Engineer: What is the target, and where is its site?

Analyst: It is an HU family DNA-binding protein from Paracoccaceae. The site spans helices and neighboring strands, mixing hydrophobic patches with charged side chains.

Engineer: The target sequence is: MTDNDDINDVPADETATEAEETAMLRKREIVAHVSQDTGQSKADVRLILDSALGYMRQGLLDGNELHYPTLGKIRIKHPNREGAKPMYRLIPAKDARIAAMQESDDD

The starting design, a 69-residue minibinder with three helices, is: MSEEEMVDAVIEAIRIILYINTLLLAAKKGDKKAKKRAERGLKQLEKFAKKNDIEEFVEDNVKVIKKQL

Co-folded model of the target and the binder:
Amino acid sequence: MTDNDDINDVPADETATEAEETAMLRKREIVAHVSQDTGQSKADVRLILDSALGYMRQGLLDGNELHYPTLGKIRIKHPNREGAKPMYRLIPAKDARIAAMQESDDD
Amino acid sequence: MSEEEMVDAVIEAIRIILYINTLLLAAKKGDKKAKKRAERGLKQLEKFAKKNDIEEFVEDNVKVIKKQL
């Protein structure tokens, strides 16, 4: 036995799933981009991003439609049928729809 | 699938879309690797949406992203 930190208290039974690992990598890329774009630290960007997505999550659970102009709108369709679950639709931001429809190879 | 699980899937789909948009911005600035990564990200979004029964949630954004690739 050594008295350094090479004593293995891992592996626990838990490993990240492929989907969870991919989600962490995507989050890192978003955070790095926003940090570079705004000059804010990655820690601050992560806090803001997590807070914003948590707010969106709770708003949807509360039955609220959401509107963030740069993302678009989240609509909730409530089926008339008893026991049917709400349905969610993300309508892209108007500017993104217009740009995509009018994609041009000049200028 | 519970309503909570569906909302969680919707939130993750938003994160995937944000990731793809980040890559599309880099691709417009000439980063060729970002374009290929955005193409893979779109496939991930479509696969994720199908697995979680939220294809209609993302369908308009999938169309927008395809036109930008």
């Amino acid at each position: 036995m050594t008295d350094n930190d090479d004593i293995n208290d891992v592996p626990a039974d838990e490993t990240a799933t492929e989907a969870e690992e991919t989600a962490m990598l995507r989050k890192r890329e978003i955070v790095a981009h926003v940090s570079q774009d705004t000059g804010q630290s990655k820690a601050d960007v992560r806090l803001i991003l997590d807070s914003a997505l948590g707010y969106m999550r709770q708003g949807l659970l509360d039955g609220n439609e959401l509107h963030y102009p740069t993302l678009g709108k989240i609509r909730i369709k409530h089926p008339n049928r008893e026991g049917a679950k709400p349905m969610y639709r993300l309508i892209p931001a108007k500017d993104a729809r217009i740009a995509a429809m009018q994609e041009s190879d000049d200028d | 699938m519970s309503e909570e699980e569906m909302v969680d899937a919707v939130i993750e789909a938003i994160r995937i879309i944000l990731y793809i948009n980040t890559l599309l911005l880099a691709a417009k600035k000439g980063d060729k690797k970002a374009k290929k990564r955005a193409e893979r990200g779109l496939k991930q979004l479509e696969k994720f949406a199908k697995k979680n029964d939220i294809e209609e949630f993302v369908e308009d954004n999938v169309k927008v992203i395809k036109k930008q690739l």

Analyst: All structures and binding outcomes here are computational estimates, and none has been measured.

Engineer: What do V10R and I14V do to the binder's first helix?

Analyst: They are predicted to weaken binding greatly. Val10 originally rests on target Tyr88 and Ile14 on target Leu71, but the variant has no reliable pose, so neither substitution can be singled out.

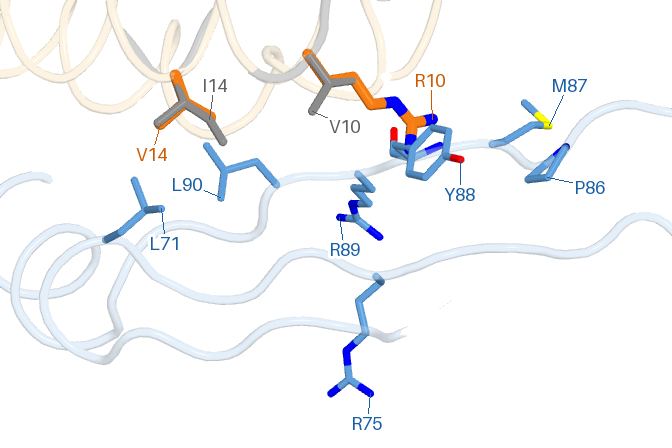
I14V and V10R laid onto the earlier pose near target Leu71 and Tyr88, with old side chains gray, new ones orange and target residues blue. Throughout, dashed lines are the polar contacts of just the one model drawn; some don't hold up in repeat predictions, and the text doesn't count them.

Engineer: What about M1Q, L18I and K28Q?

Analyst: This variant is superior by the score and becomes the running best. Ile18 keeps leucine's contact with target Ile30, Gln1 loses methionine's backbone hydrogen bond to target Lys85, and position 28 stays unengaged. Branched isoleucine may fit better, but the contacts don't explain the gain.

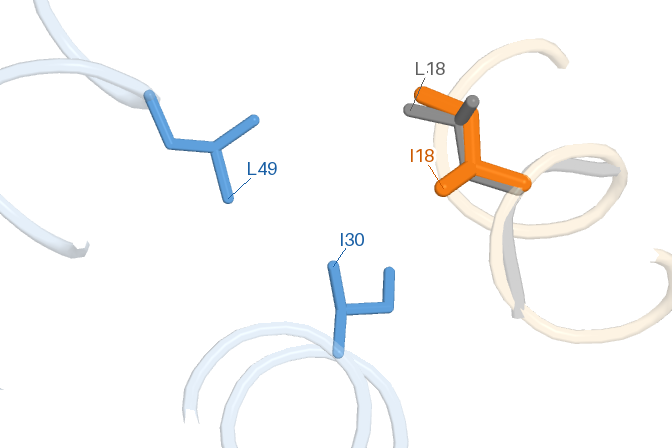
L18I beside target Ile30 and Leu49.

Engineer: And S2G with E12Q?

Analyst: The pair underperforms badly in silico. Ser2 only grazes target Lys85, whereas Glu12 forms a salt bridge with target Arg26. Both replacements lose contact, and removing the charge seems the likelier cost.

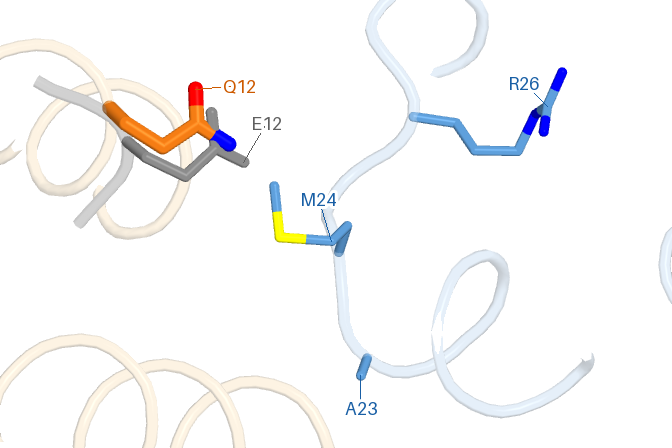
E12Q near target Arg26.

Engineer: How do I18A and T22Q fare?

Analyst: They are predicted to weaken binding. Alanine no longer reaches target Ile30, while Gln22 keeps threonine's packing on target His33 and adds a hydrogen bond. Binder Arg15 also approaches the like charge of target Lys27. Lost packing and repulsion may outweigh the new bond.

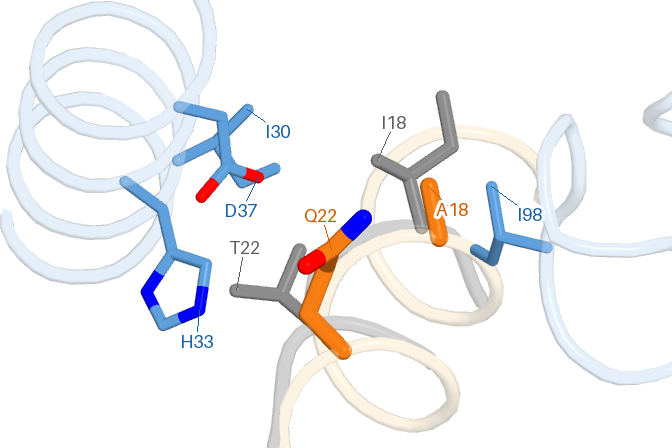
T22Q and I18A near target His33 and Ile30.

Engineer: What happens with E12F and I14W?

Analyst: Binding is much less likely, by the model, and no dependable pose emerges. Phenylalanine cannot reproduce the salt bridge to target Arg26, and tryptophan may be too bulky beside target Leu71.

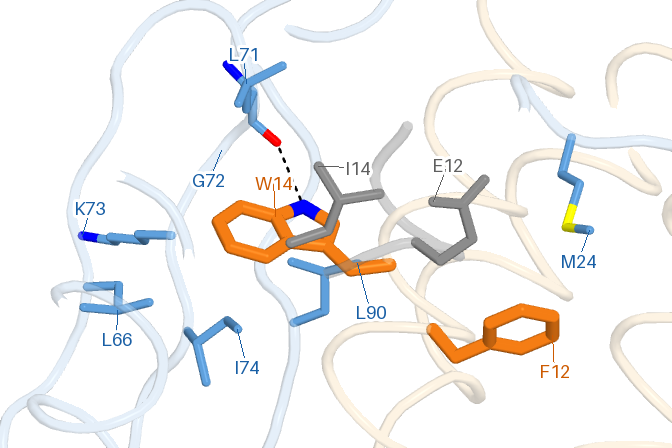
I14W and E12F with target Leu71, Ile74 and Met24.

Engineer: How about V7D with T22Q?

Analyst: The variant is far inferior by the score, with its placement uncertain. Val7 normally nestles among target Arg57, Leu60, Leu61 and Tyr88, where burying a charge is probably costly. Gln22 has held a pose before, making aspartate the stronger suspect.

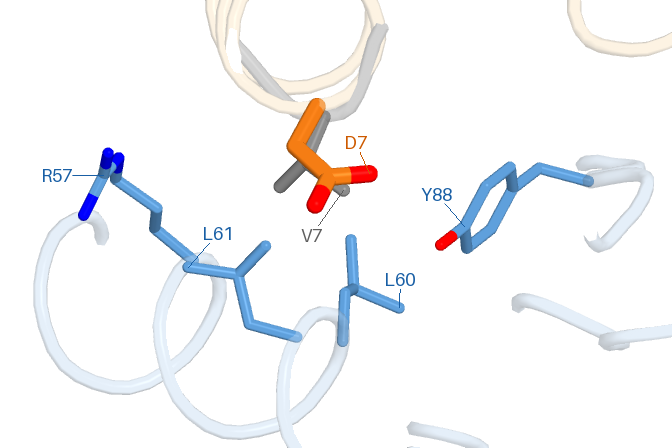
V7D laid onto the earlier pose among target Arg57, Leu60, Leu61 and Tyr88.

Engineer: What do I11M and R15T give?

Analyst: They are predicted to strengthen binding, and both enter the running best. Met11 meets target Leu53, Met56 and Arg57, as isoleucine does. Arg15 brushes target Ile30 and Leu53, Thr15 only Ile30, and binder Val64 gains target Ala96. Methionine's flexibility or shedding a positive charge could help.

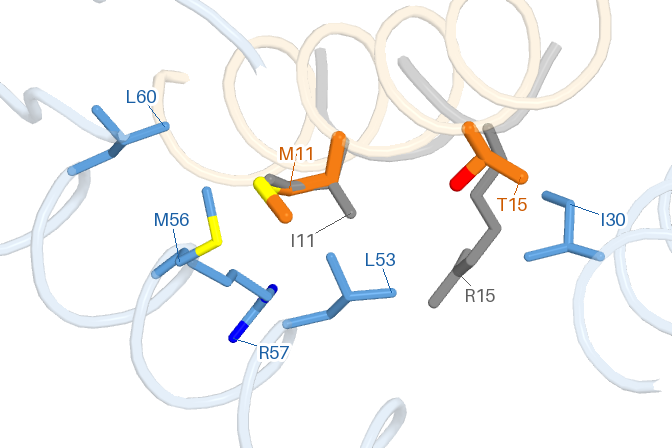
I11M and R15T with target Ile30, Leu53, Met56 and Arg57.

Engineer: And E12I with Q28H?

Analyst: This variant is predicted to bind far more weakly. Position 28 remains out of contact, so the lost bridge to target Arg26 is the probable cause. A new hydrogen bond from binder Tyr19 to target Glu29 does not compensate.

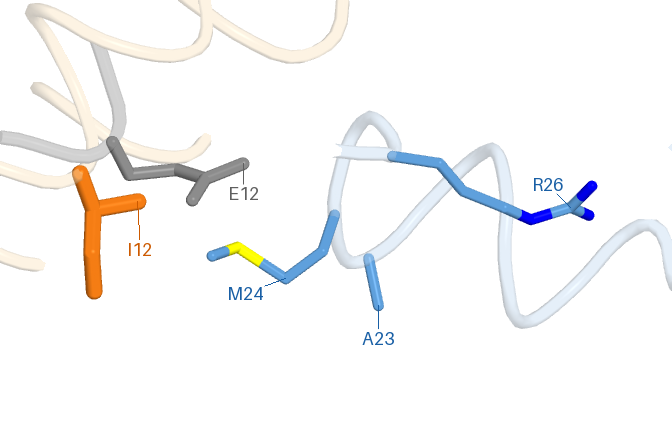
E12I near target Ala23 and Arg26.

Engineer: What about F57K and N61K, in the third helix?

Analyst: They underperform severely in silico, leaving no trustworthy pose. Phe57 ordinarily lies against target Ile74, Tyr88, Arg89 and Leu90, and Asn61 hydrogen-bonds to that leucine's backbone. Lysines probably suit this largely nonpolar surface poorly.

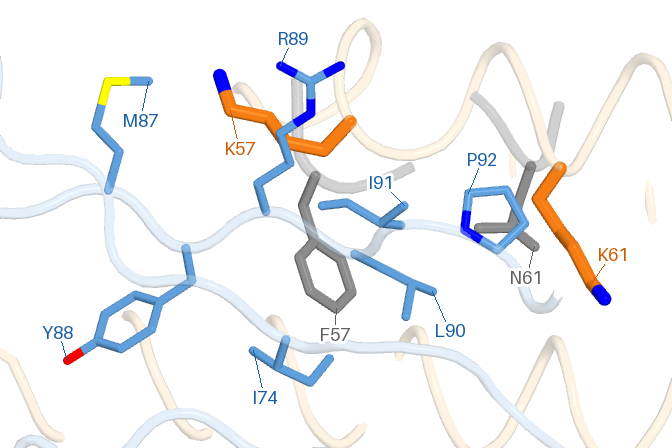
F57K and N61K along target Tyr88, Leu90 and Pro92.

Engineer: How do E12R and F57M compare?

Analyst: They are far inferior by the score. Arg12 gives up target Arg26 and just skims target Met24. Met57 retains target Tyr88 and Leu90 but loses Ile74 and Arg89. The pose shifts, pulling binder Ile18 off target Ile30. Charge reversal and the missing ring may both contribute.

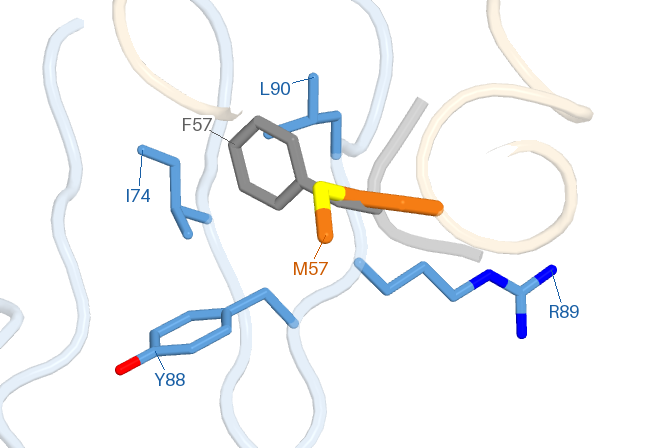
F57M with target Ile74, Tyr88, Arg89 and Leu90.

Engineer: What comes of Y19E, T22Q and Q68K?

Analyst: A large weakening of binding is predicted. Tyr19 covers target Arg26, Glu29 and Ile30; glutamate bridges to Arg26 but loses Ile30 and sits near the like-charged Glu29. Gln22 hardly reaches target His33, while Lys68 newly meets target Ala100. The added contacts apparently cannot offset the losses.

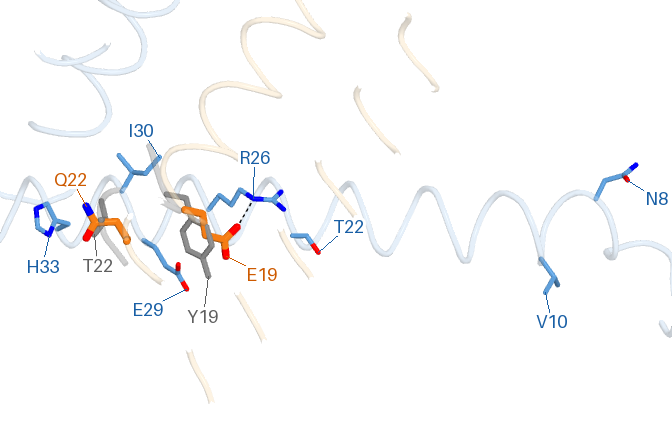
Y19E and T22Q near target Arg26, Glu29, Ile30 and His33.

Engineer: And E12V with K43H?

Analyst: The variant is much less likely to bind, by the model. Position 43 makes no lasting contact either way, which again points to the broken salt bridge with target Arg26.

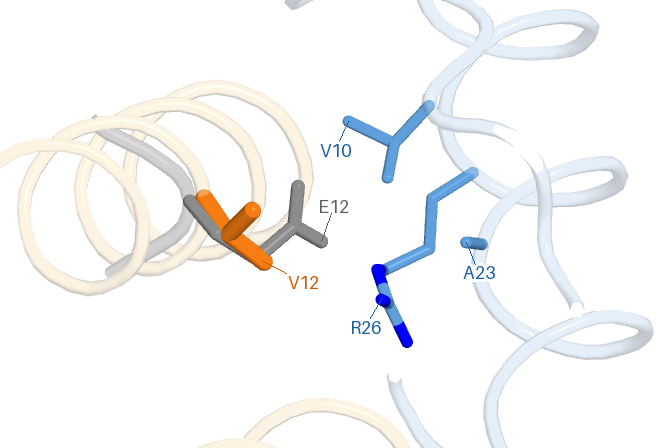
E12V near target Ala23 and Arg26.

Engineer: What about V7N and E12D?

Analyst: They underperform heavily in silico, and the pose is unresolved. Asparagine brings polarity to the hydrophobic patch around target Leu60. Aspartate keeps the charge but may fall short of target Arg26. Either could be responsible.

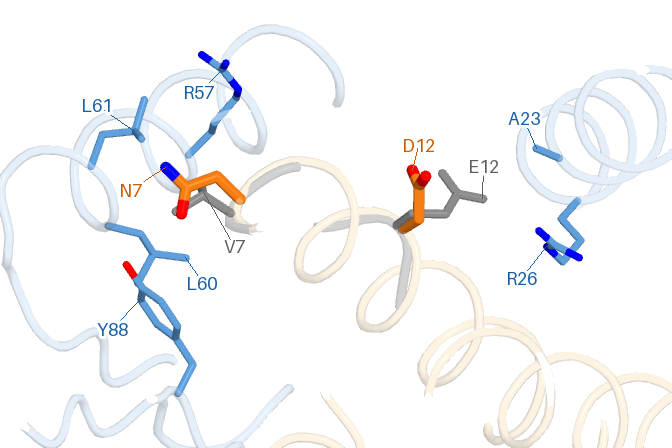
V7N and E12D laid onto the earlier pose near target Leu60, Leu61 and Arg26.

Engineer: How do R40K and N61H do?

Analyst: They are inferior by the score. Neither residue at position 40 engages the target steadily. His61 keeps asparagine's packing on target Leu90 and Pro92 but loses the backbone hydrogen bond, a plausible cause. Binder Val64 also leaves target Ala96.

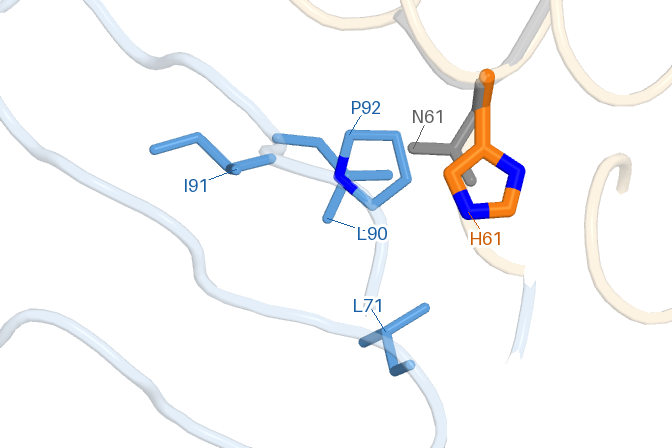
N61H beside target Leu90 and Pro92.

Engineer: And V7M with Q44T?

Analyst: Predicted binding is essentially unchanged, so the running best stands. Methionine keeps valine's partners, target Arg57, Leu60, Leu61 and Tyr88, suggesting room for a longer nonpolar chain. Thr44 loses glutamine's hydrogen bond to target Arg26, which may therefore be dispensable.

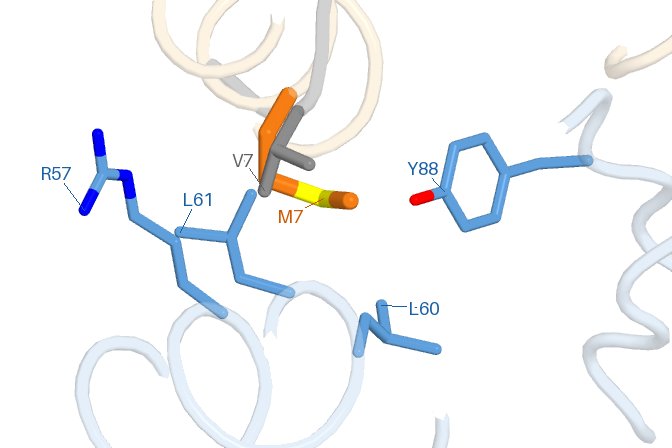
V7M among target Arg57, Leu60, Leu61 and Tyr88.

Engineer: What do E4F and Y19P do?

Analyst: The variant is predicted to bind more weakly. Phe4 trades a salt bridge with target Arg57 for packing on target Leu61. Pro19 retains target Glu29 and Ile30 but swaps Arg26 for Leu25. Proline may distort the helix, as binder Thr22 also loses target His33.

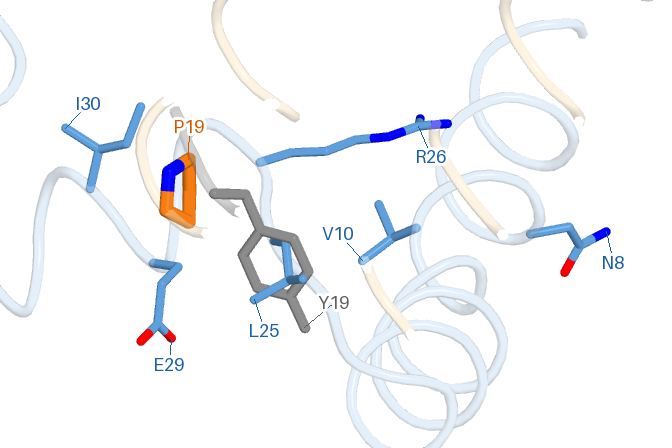
Y19P near target Leu25, Arg26, Glu29 and Ile30.

Engineer: How about V10P, L23E and Q44H?

Analyst: They are far inferior by the score. Pro10 still touches target Tyr88 and His44 still hydrogen-bonds to target Arg26. However, previously unengaged position 23 now puts negative charge near target Glu29, which loses its bridge to binder Arg37. Repulsion and helix strain from proline are both plausible.

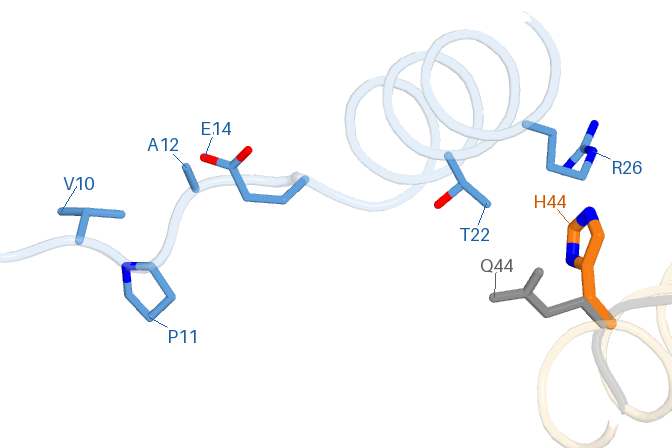
Q44H near target Thr22 and Arg26.

Engineer: And E4K with V7S?

Analyst: Binding becomes far less likely, by the model. Lys4 forfeits the bridge to target Arg57, and Ser7 keeps only target Leu61 among valine's partners. Small, polar serine probably leaves that patch underfilled.

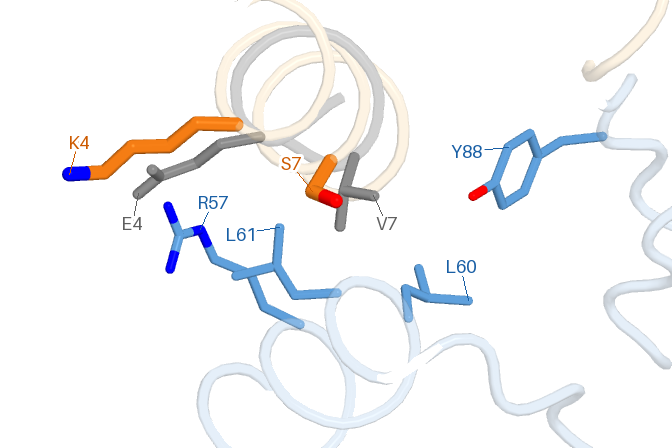
V7S and E4K with target Arg57, Leu60, Leu61 and Tyr88.

Engineer: What about E3L and V10R?

Analyst: This variant outperforms the running best in silico and replaces it. Leu3 keeps glutamate's contact with target Pro86 and adds target Leu61, plausibly extending the hydrophobic patch. Arg10 packs on target Tyr88 as valine does, so I14V now looks the likelier cause of their earlier joint setback. Binder Lys29 gains a bridge to target Asp37, though binder Glu4 loses its bridge and binder Phe57 its backbone hydrogen bond.

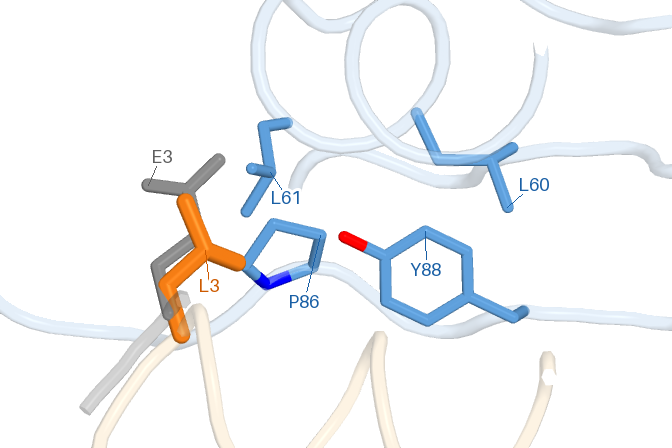
E3L near target Leu61 and Pro86.

Engineer: Which design is best overall?

Analyst: That one, carrying M1Q, E3L, V10R, I11M, R15T, L18I and K28Q. It is predicted to bind far more tightly than the start, with a confidently modelled interface.

Its sequence is: QSLEEMVDARMEAITIIIYINTLLLAAQKGDKKAKKRAERGLKQLEKFAKKNDIEEFVEDNVKVIKKQL

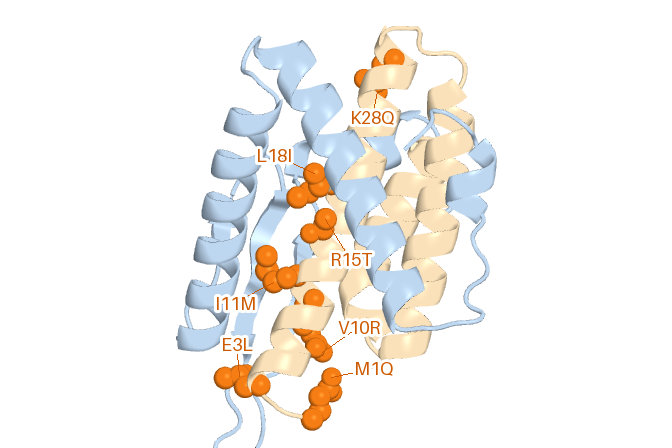
The final complex, with the target pale blue, the binder pale orange and side chains differing from the start as orange spheres.

Engineer: What does this target want from a binder?

Analyst: Since substitutions come in groups, individual roles are inferences. The predictions favor a nonpolar face on the first helix: Leu3 and valine or methionine at position 7 against target Leu61, Met11 against target Leu53 and Met56, Ile14 against target Leu71, and Ile18 against target Ile30. Target Tyr88 accepts valine or arginine at binder position 10.

The clearest charge preference is binder Glu12 facing target Arg26, since every variant replacing it fares far worse. The predictions also favor binder Tyr19 across target Arg26, Glu29 and Ile30, binder Thr22 on target His33, and binder Phe57 and Asn61 along the target strand from Tyr88 to Pro92.

They disfavor polar residues at binder position 7, resizing at 14, alanine at 18, lysines at 57 and 61, prolines within the first helix, and negative charge beside target Glu29.